Antibody variants against an antibiotic biosynthesis monooxygenase, round by round

The target is the antibiotic biosynthesis monooxygenase from Peptococcaceae bacterium.

Target sequence: MVKLMVKVVIKQEGIEFFKNEFKNFIDETRKENGCISFQLFQDADNPKVFFVSEEWASQEHLENHQKSKHFLKMQEIEKDIRENLEIHRLTLVK

Starting antibody, heavy chain (H:) and light chain (L:), each numbered sequentially: VH: QVQLVQSGAEVKKPGASVKVSCKASGYEGYVLSDSWVRQAPGQGIEWMGWISFQIGDTNYAQKVQGRVTMTTDRSTSTAYMDLRSLRSDDTAVYYCARLVFDPSESDEGDPLKFVWGQGTTVTVSS VL: DVVMTQSPLSLPVTLGQPASISCRSSQSLIYYFVNNQLNWFQQRPGQSPRRLIYKSANRDSGVPDRFSGSGSGTDFTLKISRVEAEDVGFYYCMQDLTDSRTFGGGTKVEIK

Predicted starting complex, target first:
Amino acid sequence: MVKLMVKVVIKQEGIEFFKNEFKNFIDETRKENGCISFQLFQDADNPKVFFVSEEWASQEHLENHQKSKHFLKMQEIEKDIRENLEIHRLTLVK
Amino acid sequence: QVQLVQSGAEVKKPGASVKVSCKASGYEGYVLSDSWVRQAPGQGIEWMGWISFQIGDTNYAQKVQGRVTMTTDRSTSTAYMDLRSLRSDDTAVYYCARLVFDPSESDEGDPLKFVWGQGTTVTVSS
Amino acid sequence: DVVMTQSPLSLPVTLGQPASISCRSSQSLIYYFVNNQLNWFQQRPGQSPRRLIYKSANRDSGVPDRFSGSGSGTDFTLKISRVEAEDVGFYYCMQDLTDSRTFGGGTKVEIK
Repeated sequence: MVKLMVKVVIKQEGIEFFKNEFKNFIDETRKENGCISFQLFQDADNPKVFFVSEEWASQEHLENHQKSKHFLKMQEIEKDIRENLEIHRLTLVK
Repeated sequence: QVQLVQSGAEVKKPGASVKVSCKASGYEGYVLSDSWVRQAPGQGIEWMGWISFQIGDTNYAQKVQGRVTMTTDRSTSTAYMDLRSLRSDDTAVYYCARLVFDPSESDEGDPLKFVWGQGTTVTVSS
Repeated sequence: DVVMTQSPLSLPVTLGQPASISCRSSQSLIYYFVNNQLNWFQQRPGQSPRRLIYKSANRDSGVPDRFSGSGSGTDFTLKISRVEAEDVGFYYCMQDLTDSRTFGGGTKVEIK
């Protein structure tokens, strides 16, 4: 099982575009084999800051996700409008 | 297949400006960005910058920062590159490269495709 | 900006022999831990470039299997297993990890 937490900071002018495109990305991602959970959160105090919580059944499922058409599209959209990206692989601590 | 058609060749004097256009012929799917590159005679490709079709944001290479402006007209599927204060070392073939998402092309490859224009020769001579 | 350095700048090859082109980036191109944001382009004489390889090792549609990409992080290689006459031209690596999408200086492949 692979757990990711992704922090992305979006340019002010791209926030609404990002949210709209990401909703479609979520819908497609949740259809994938091995997608256990996939959610987008916006920071309650800073509207430019978003968190993506992801859980995949295996590393192979995550790698297949990264080859999907919807991932490739969203990755390119993010490159155009993001200011910062952090990706954290997590292990559970009680 | 969509094609990108660029404006015709230009001959300019030092200090002038040039505006190159890049227009799609036909349906191109979901357009993400347009990049501009140039190639001086006998040299490799030099990236000049890009513009987002969706939000109009730009990023320019340091070598041309301050002399270049990139714009788009989404209603005509046209991108423009305006290079000012021309110098003799700006002599090159200028290409547009448009990044599109076309899932109908996905059977064997990346649905993200670079579509290239034919090139526009700009000659800067005194 | 991420700097992309190619070698060699000129690569004369004998027809039917292998060719190898190196590309080094000034920073790691890894995205999501294993996903290298490195592309290879071919430009035949008098033509616009075309993509050969994306994500360091994946052949684009219609690209012959004699072309292969390898490498990770900062060091990447394009190989042609048996050079054919149609392979003459310039080859470029390009990174698309950052929004600056920068190219290497190019490698001229020619038949000797």

All structures and binding changes here are computed, not measured: each change reflects how favorably a structure prediction model rates that variant's interface, and real binding is unknown.

Round 1. How does the variant with H:W50->Y and L:Q37->Y bind, compared with the starting antibody? H:W50 lies against target D80, and L:Q37 hydrogen-bonds to target Q75 and K79.
Prediction: It binds about as the start does, so the start remains the running best. H:Y50 only grazes target K11 and D80, while L:Y37 keeps the Q75 bond and rests on Q75 and K79. L:R101 loses its salt bridge with target E76. The contacts shift without clearly explaining the level result.

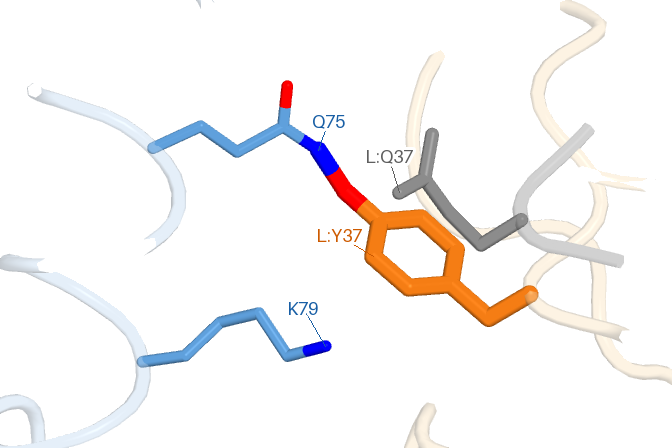
Close-up of L:Q37->Y with target Q75 and K79; the old side chain is gray, the new one orange and the target's residues blue. Throughout, dashed lines are the polar contacts of just the one model drawn; the text goes by what most predictions agree on, which may be fewer bonds.

Round 2. Is the variant with L:F33->E and L:D96->Y expected to keep, gain or lose binding? L:F33 sits against target L4, I87 and R89. L:D96 forms a salt bridge and a backbone hydrogen bond with target K79, though it is also near the like-charged E76.
Prediction: Likely to lose binding, by a large margin; the running best stands. The variant's pose is too uncertain to read contacts from. One possible reason is that the pair swaps a greasy ring for a charge and gives up the charge facing K79, but the two effects can't be separated.

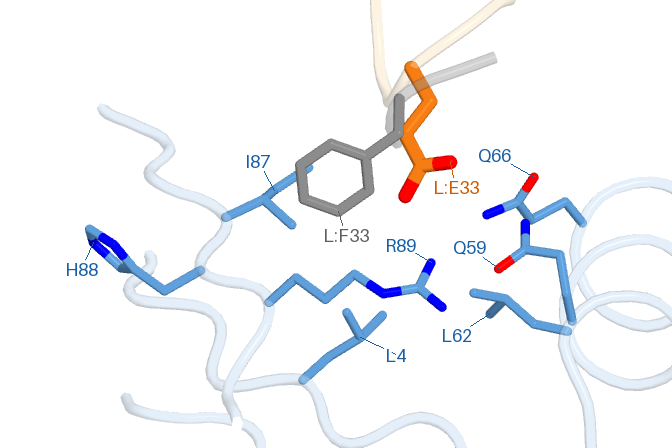
Close-up of L:F33->E, with target L4, Q66, I87 and R89 among the residues drawn.

Round 3. What's the binding verdict on H:S106->Y with H:L112->Y? H:S106 has no steady contact with the target, while H:L112 packs against target L72 and E76.
Prediction: Unfavorable, with much weaker binding, and the running best is unchanged. The new side chains can't be placed with confidence. Two bulky tyrosines in one loop may crowd it, but no contact is there to confirm this.

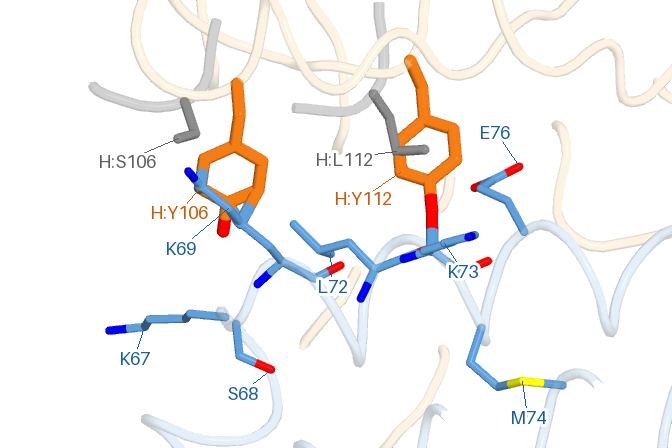
Close-up of H:L112->Y and H:S106->Y, with target K69, L72, K73 and E76 among the residues drawn.

Round 4. How does the variant with H:S52->N and H:E108->V bind, compared with the running best? H:S52 just reaches target D80, and H:E108 has no steady target contact.
Prediction: It binds more tightly, and becomes the new running best. H:N52 now hydrogen-bonds to target D80 and packs against it, while H:V108 still touches nothing steadily. Some neighboring contacts drop out, including H:L32 with target I77. The longer polar side chain at 52 probably helps, though the share owed to H:V108 is unknown.

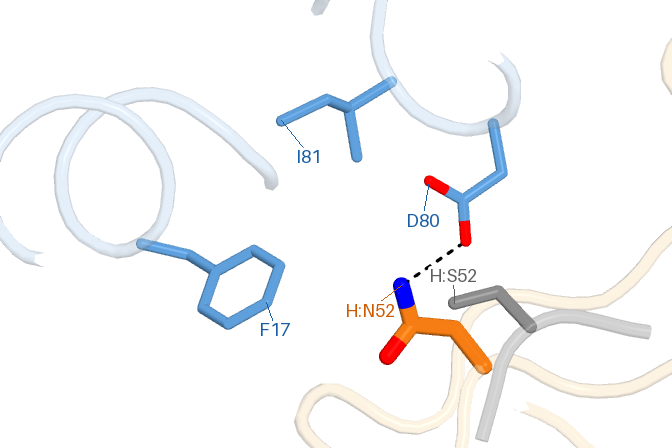
Close-up of H:S52->N with target F17, D80 and I81.

Round 5. Would the variant with H:P111->V and L:Y32->Q keep, gain or lose binding? H:P111 packs against target K69 and L72; L:Y32 lies on target F71 and I87.
Prediction: Likely to lose binding, so the running best carries on. Neither new residue has a trustworthy pose. Glutamine has no aromatic ring to set against F71 and I87, which may be part of the cause, but H:P111->V changed at the same time.

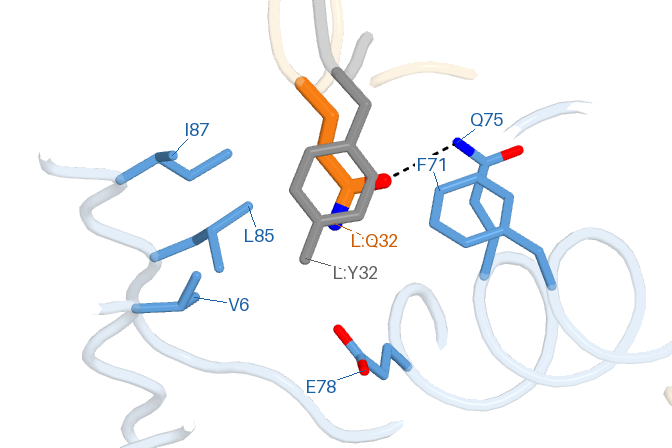
Close-up of L:Y32->Q, with target F71, Q75, L85 and I87 among the residues drawn.

Round 6. What's the verdict on L:Y31->T with L:D96->W? L:Y31 packs on target Q75 and L85 and hydrogen-bonds to R82. L:D96 makes a backbone hydrogen bond to target K79 and lies near the like-charged E76.
Prediction: Indifferent, with no real change, and the running best is kept. L:T31 loses its steady contacts, but L:W96 keeps the backbone bond to K79 and adds packing and a hydrogen bond with E76. The gain at 96 may offset the loss at 31.

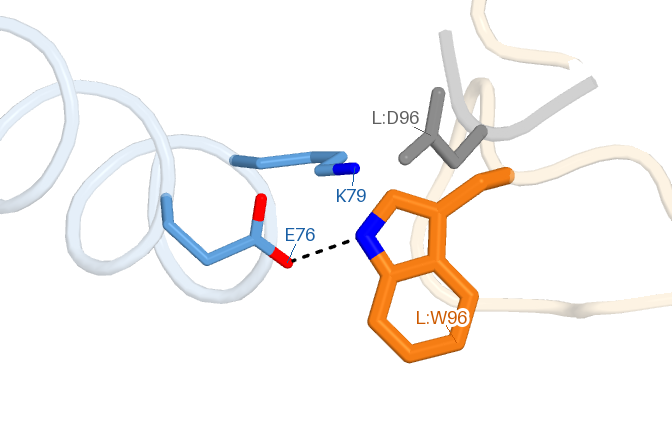
Close-up of L:D96->W with target E76 and K79.

Round 7. How does the variant with H:L32->Y and L:Y32->R compare with the running best? H:L32 packs on target E76, and L:Y32 on target F71 and I87.
Prediction: It binds far more weakly, and the running best holds. No reliable contacts can be read for either new residue. Placing a charged arginine against the greasy F71 and I87 is a plausible cost, but H:L32->Y could share the blame.

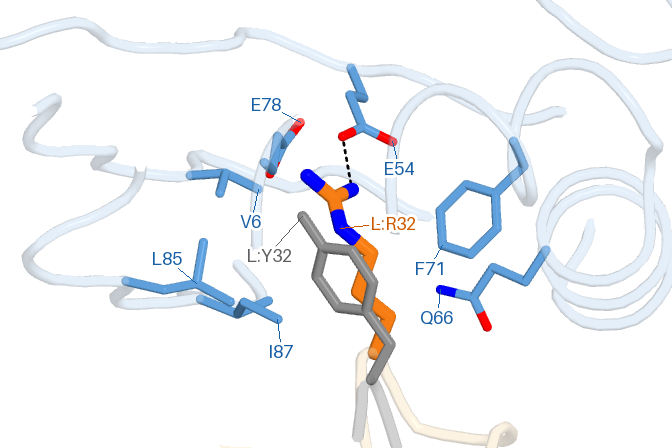
Close-up of L:Y32->R, with target Q66, F71, L85 and I87 among the residues drawn.

Round 8. Is binding kept, gained or lost with H:F101->N and L:Y32->F? H:F101 packs on target K69 and K73, and L:Y32 on target F71 and I87.
Prediction: Likely to lose binding; the running best is not replaced. H:N101 touches only K73. L:F32 keeps F71 and I87, and adds V6 and Q66. The loss may therefore come from removing the ring at H:101, though the pair was tested together.

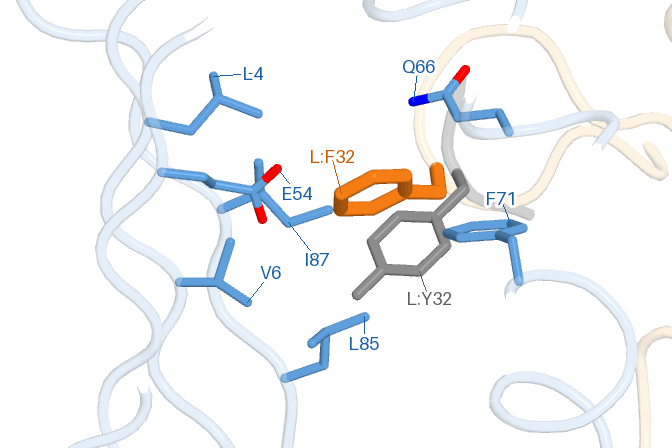
Close-up of L:Y32->F, with target V6, Q66, F71 and I87 among the residues drawn.

Round 9. What's the binding verdict on H:F101->M with L:D96->K? H:F101 again packs on target K69 and K73, while L:D96 holds K79 by a backbone hydrogen bond, with E76 nearby.
Prediction: Unfavorable, with weaker binding, so the running best stays. The pose is too unsure to show what either residue touches. Methionine is greasy but not aromatic, which may matter beside two lysines; the effect of L:D96->K can't be split off.

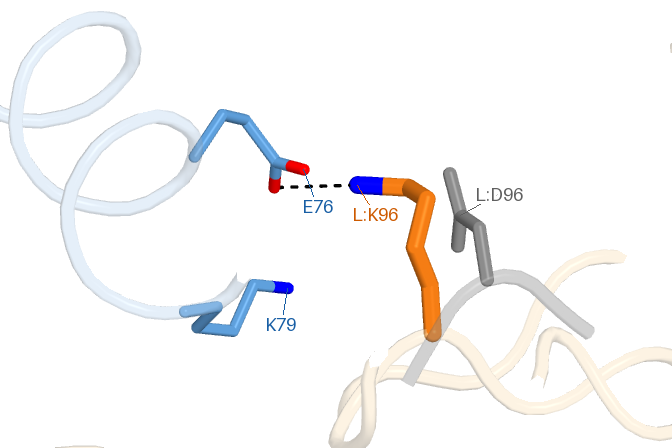
Close-up of L:D96->K with target E76 and K79.

Round 10. How does the variant with L:N35->H and L:D96->S bind beside the running best? L:N35 makes only slight contact with target Q66 and F71; L:D96 is placed as before.
Prediction: It binds more weakly, and the running best is retained. L:H35 still makes only slight contact, and L:S96 keeps the backbone hydrogen bond to K79. Elsewhere H:N52 loses its hydrogen bond to target D80, while L:Y31 gains one to Q75. These contacts don't settle why binding drops.

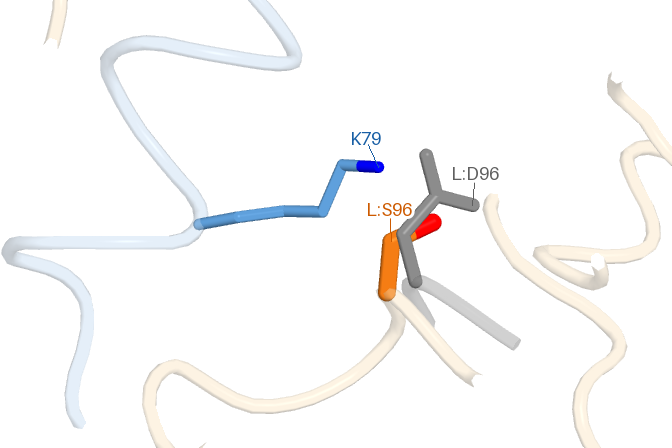
Close-up of L:D96->S with target K79.

Round 11. Is the variant with H:S33->R and H:F101->Y likely to keep, gain or lose binding? H:S33 has no steady target contact, and H:F101 packs on target K69 and K73.
Prediction: Likely to gain binding, by a large margin, making this the new running best. H:R33 forms salt bridges with target E76 and D80, and its side chain hydrogen-bonds to the backbone of E76. H:Y101 keeps the same two lysine contacts. A positive charge meeting two acids is the likeliest reason, though the mutations came together.

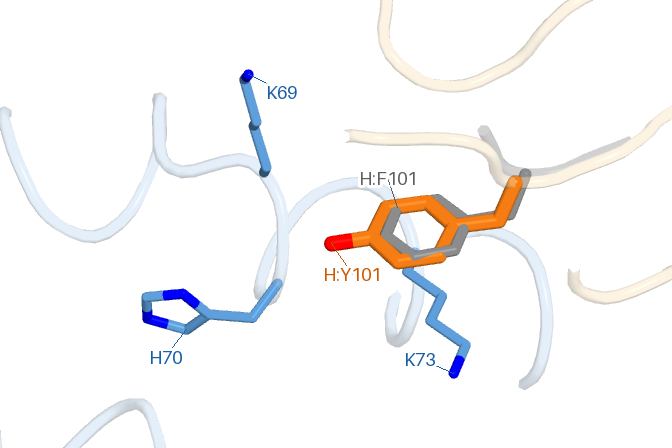
Close-up of H:F101->Y with target K69, H70 and K73.

Round 12. What's the verdict on H:Y101->G with L:R101->L? H:Y101 packs on target K69 and K73; L:R101 just brushes target D80.
Prediction: Unfavorable, with far weaker binding, and the running best remains. Neither new residue holds a steady contact. H:R33 also loses its salt bridge and hydrogen bond with E76. Glycine has no side chain to cover the lysines, a likely part of the loss, though L:R101->L may add to it.

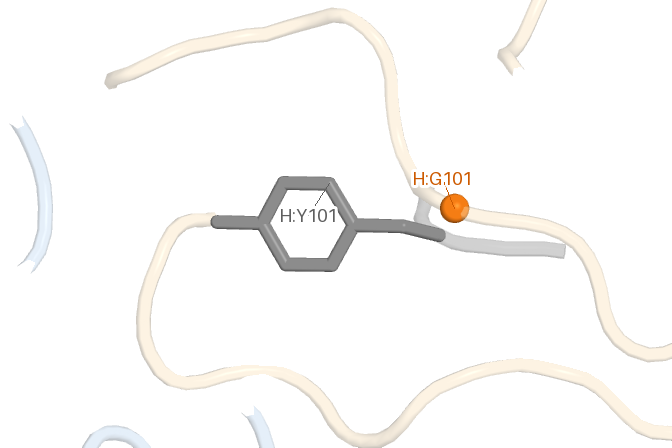
Close-up of H:Y101->G, with the old binder laid onto the new pose and no target residue close enough to be drawn.

Round 13. How does the variant with H:R33->Y and H:L99->Y bind, compared with the running best? H:R33 has its salt bridges with target E76 and D80 and its bond to the E76 backbone; H:L99 packs on target E76.
Prediction: It binds more weakly, so the running best survives. H:Y33 only skims D80, while H:Y99 still packs on E76. Tyrosine lacks the positive charge that suits this acidic pair, which probably accounts for much of the drop.

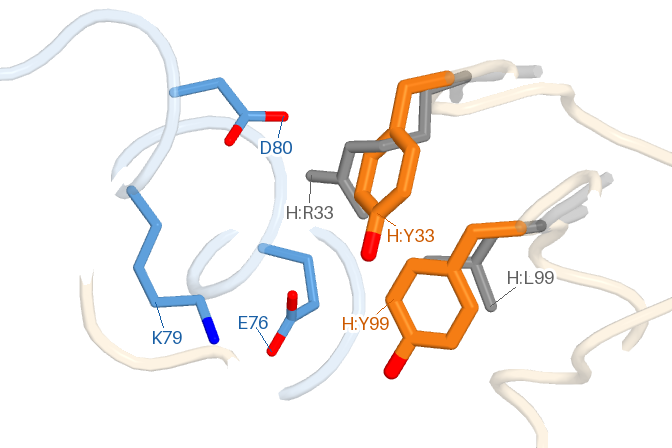
Close-up of H:R33->Y and H:L99->Y with target E76, K79 and D80.

Round 14. Does the variant with H:L32->Q and H:P111->L keep, gain or lose binding? H:L32 packs on target E76 and I77, and H:P111 on target K69 and L72.
Prediction: Likely to lose binding heavily, and the running best is not displaced. H:Q32 hydrogen-bonds to D80 and to the backbone of E76, yet H:R33 loses its own bond to that backbone and H:Y30 lets go of target E21. H:L111 keeps only K69. The new polar side chain may compete with H:R33.

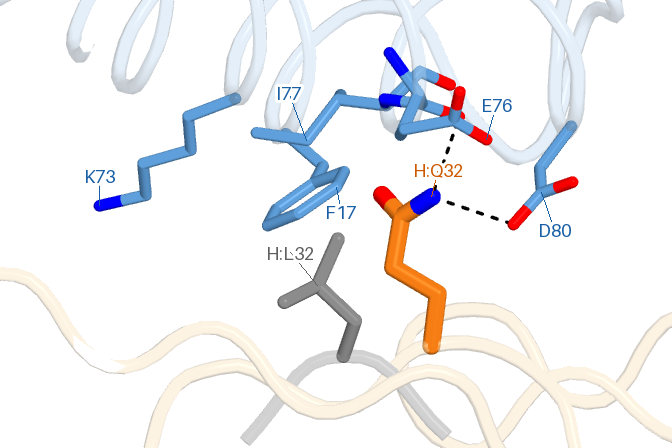
Close-up of H:L32->Q, with target E76, I77 and D80 among the residues drawn.

Round 15. What's the binding verdict on H:L32->I with H:D57->I? H:L32 packs on target E76 and I77. H:D57 forms a salt bridge with target K11 but sits against the like-charged E13.
Prediction: Favorable, with stronger binding, and a new running best. H:I32 still packs on E76, though no longer on I77. H:I57 packs on E13 and gives up the K11 salt bridge. Ending the repulsion with E13 may outweigh that loss, but H:L32->I could contribute too.

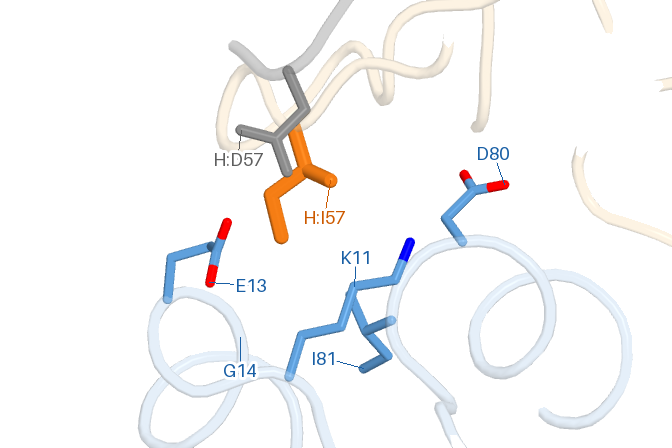
Close-up of H:D57->I, with target K11, E13 and D80 among the residues drawn.

Round 16. How does the variant with H:Y101->F and H:S106->D bind, set against the running best? H:Y101 packs on target K69 and K73, and H:S106 has no steady target contact.
Prediction: It binds just as the running best does, and so doesn't replace it. H:F101 keeps both lysines, and H:D106 still touches nothing steadily. H:P103 loses its backbone hydrogen bond to K69. The ring seems to matter more than tyrosine's hydroxyl.

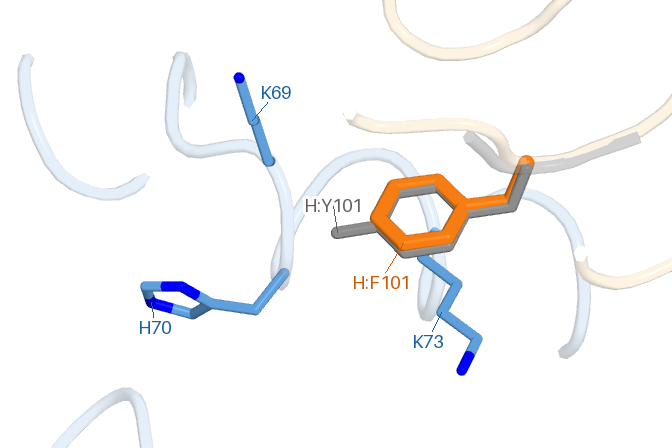
Close-up of H:Y101->F with target K69, H70 and K73.

Round 17. Is binding kept, gained or lost with H:P111->N and L:F33->E? H:P111 packs on target K69 and L72, and L:F33 on target I87.
Prediction: Likely to keep it, with the running best unchanged. H:N111 holds K69 but not L72, while L:E33 trades I87 for a salt bridge with target R89. That opposite-charge pairing may make up for the lost greasy contact.

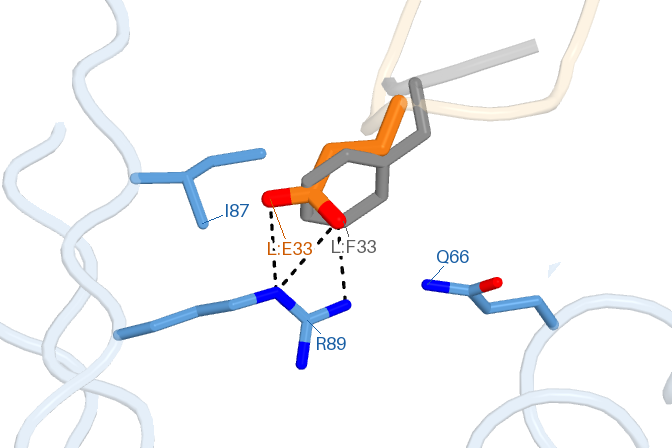
Close-up of L:F33->E with target Q66, I87 and R89.

Round 18. What's the verdict on H:L99->A with L:Y32->F? H:L99 packs on target E76, and L:Y32 on target F71, L85 and I87.
Prediction: Indifferent, with no real change, so the running best stays as it is. H:A99 hardly meets E76, but L:F32 keeps all three of its contacts, and L:R101 gains a salt bridge with target D80. Keeping the ring at L:32 probably helps hold binding level.

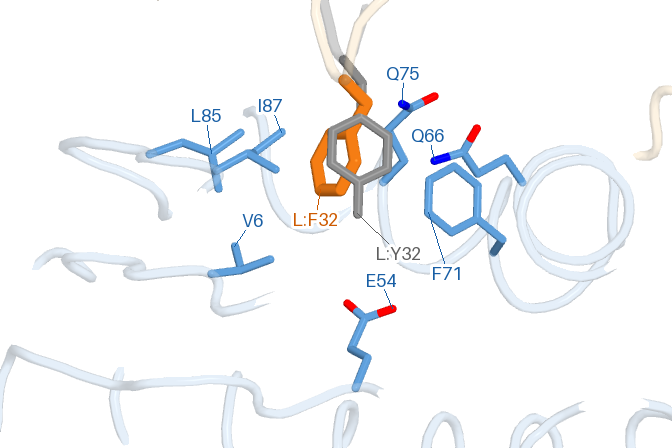
Close-up of L:Y32->F, with target F71, Q75, L85 and I87 among the residues drawn.

The overall best is the round 15 variant, predicted to bind far better than the start. It carries H:L32->I, H:S33->R, H:S52->N, H:D57->I, H:F101->Y and H:E108->V.

Final antibody, both chains: VH: QVQLVQSGAEVKKPGASVKVSCKASGYEGYVIRDSWVRQAPGQGIEWMGWINFQIGITNYAQKVQGRVTMTTDRSTSTAYMDLRSLRSDDTAVYYCARLVYDPSESDVGDPLKFVWGQGTTVTVSS VL: DVVMTQSPLSLPVTLGQPASISCRSSQSLIYYFVNNQLNWFQQRPGQSPRRLIYKSANRDSGVPDRFSGSGSGTDFTLKISRVEAEDVGFYYCMQDLTDSRTFGGGTKVEIK

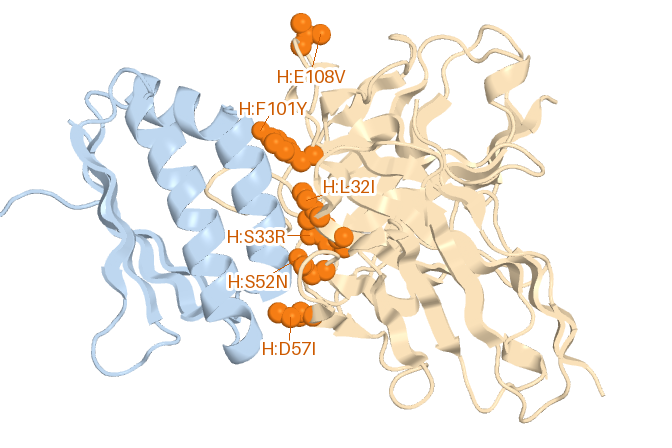
The whole final complex, with the target pale blue, the binder pale orange and the side chains that differ from the start shown as orange spheres.

What does this target want from a binder? The predictions favor a positive side chain at H:33, facing target E76 and D80, and a polar one at H:52 that can hydrogen-bond to D80. At H:101 they favor an aromatic ring over target K69 and K73: phenylalanine and tyrosine both serve, while asparagine, methionine and glycine all came with losses. At L:32 a ring also looks best against target F71 and I87; phenylalanine can hold level there, but glutamine and arginine came with losses. A compact greasy residue suits H:32 and H:57, where isoleucine arrived at both positions in one favorable round.

The things to avoid, again as predictions, are an acid at H:57 beside target E13, and a polar or bulkier side chain at H:32, though both replacements of that kind were tested alongside other mutations. Other positions give less certain lessons. At L:96, tryptophan held level while tyrosine, lysine and serine came with losses, so the original acid is a safe choice but not a proven need. L:F33->E fell badly in one pairing and held level in another, and H:P111 gave equally mixed results. Because every round changed two residues, each of these lessons is a lead to test one mutation at a time.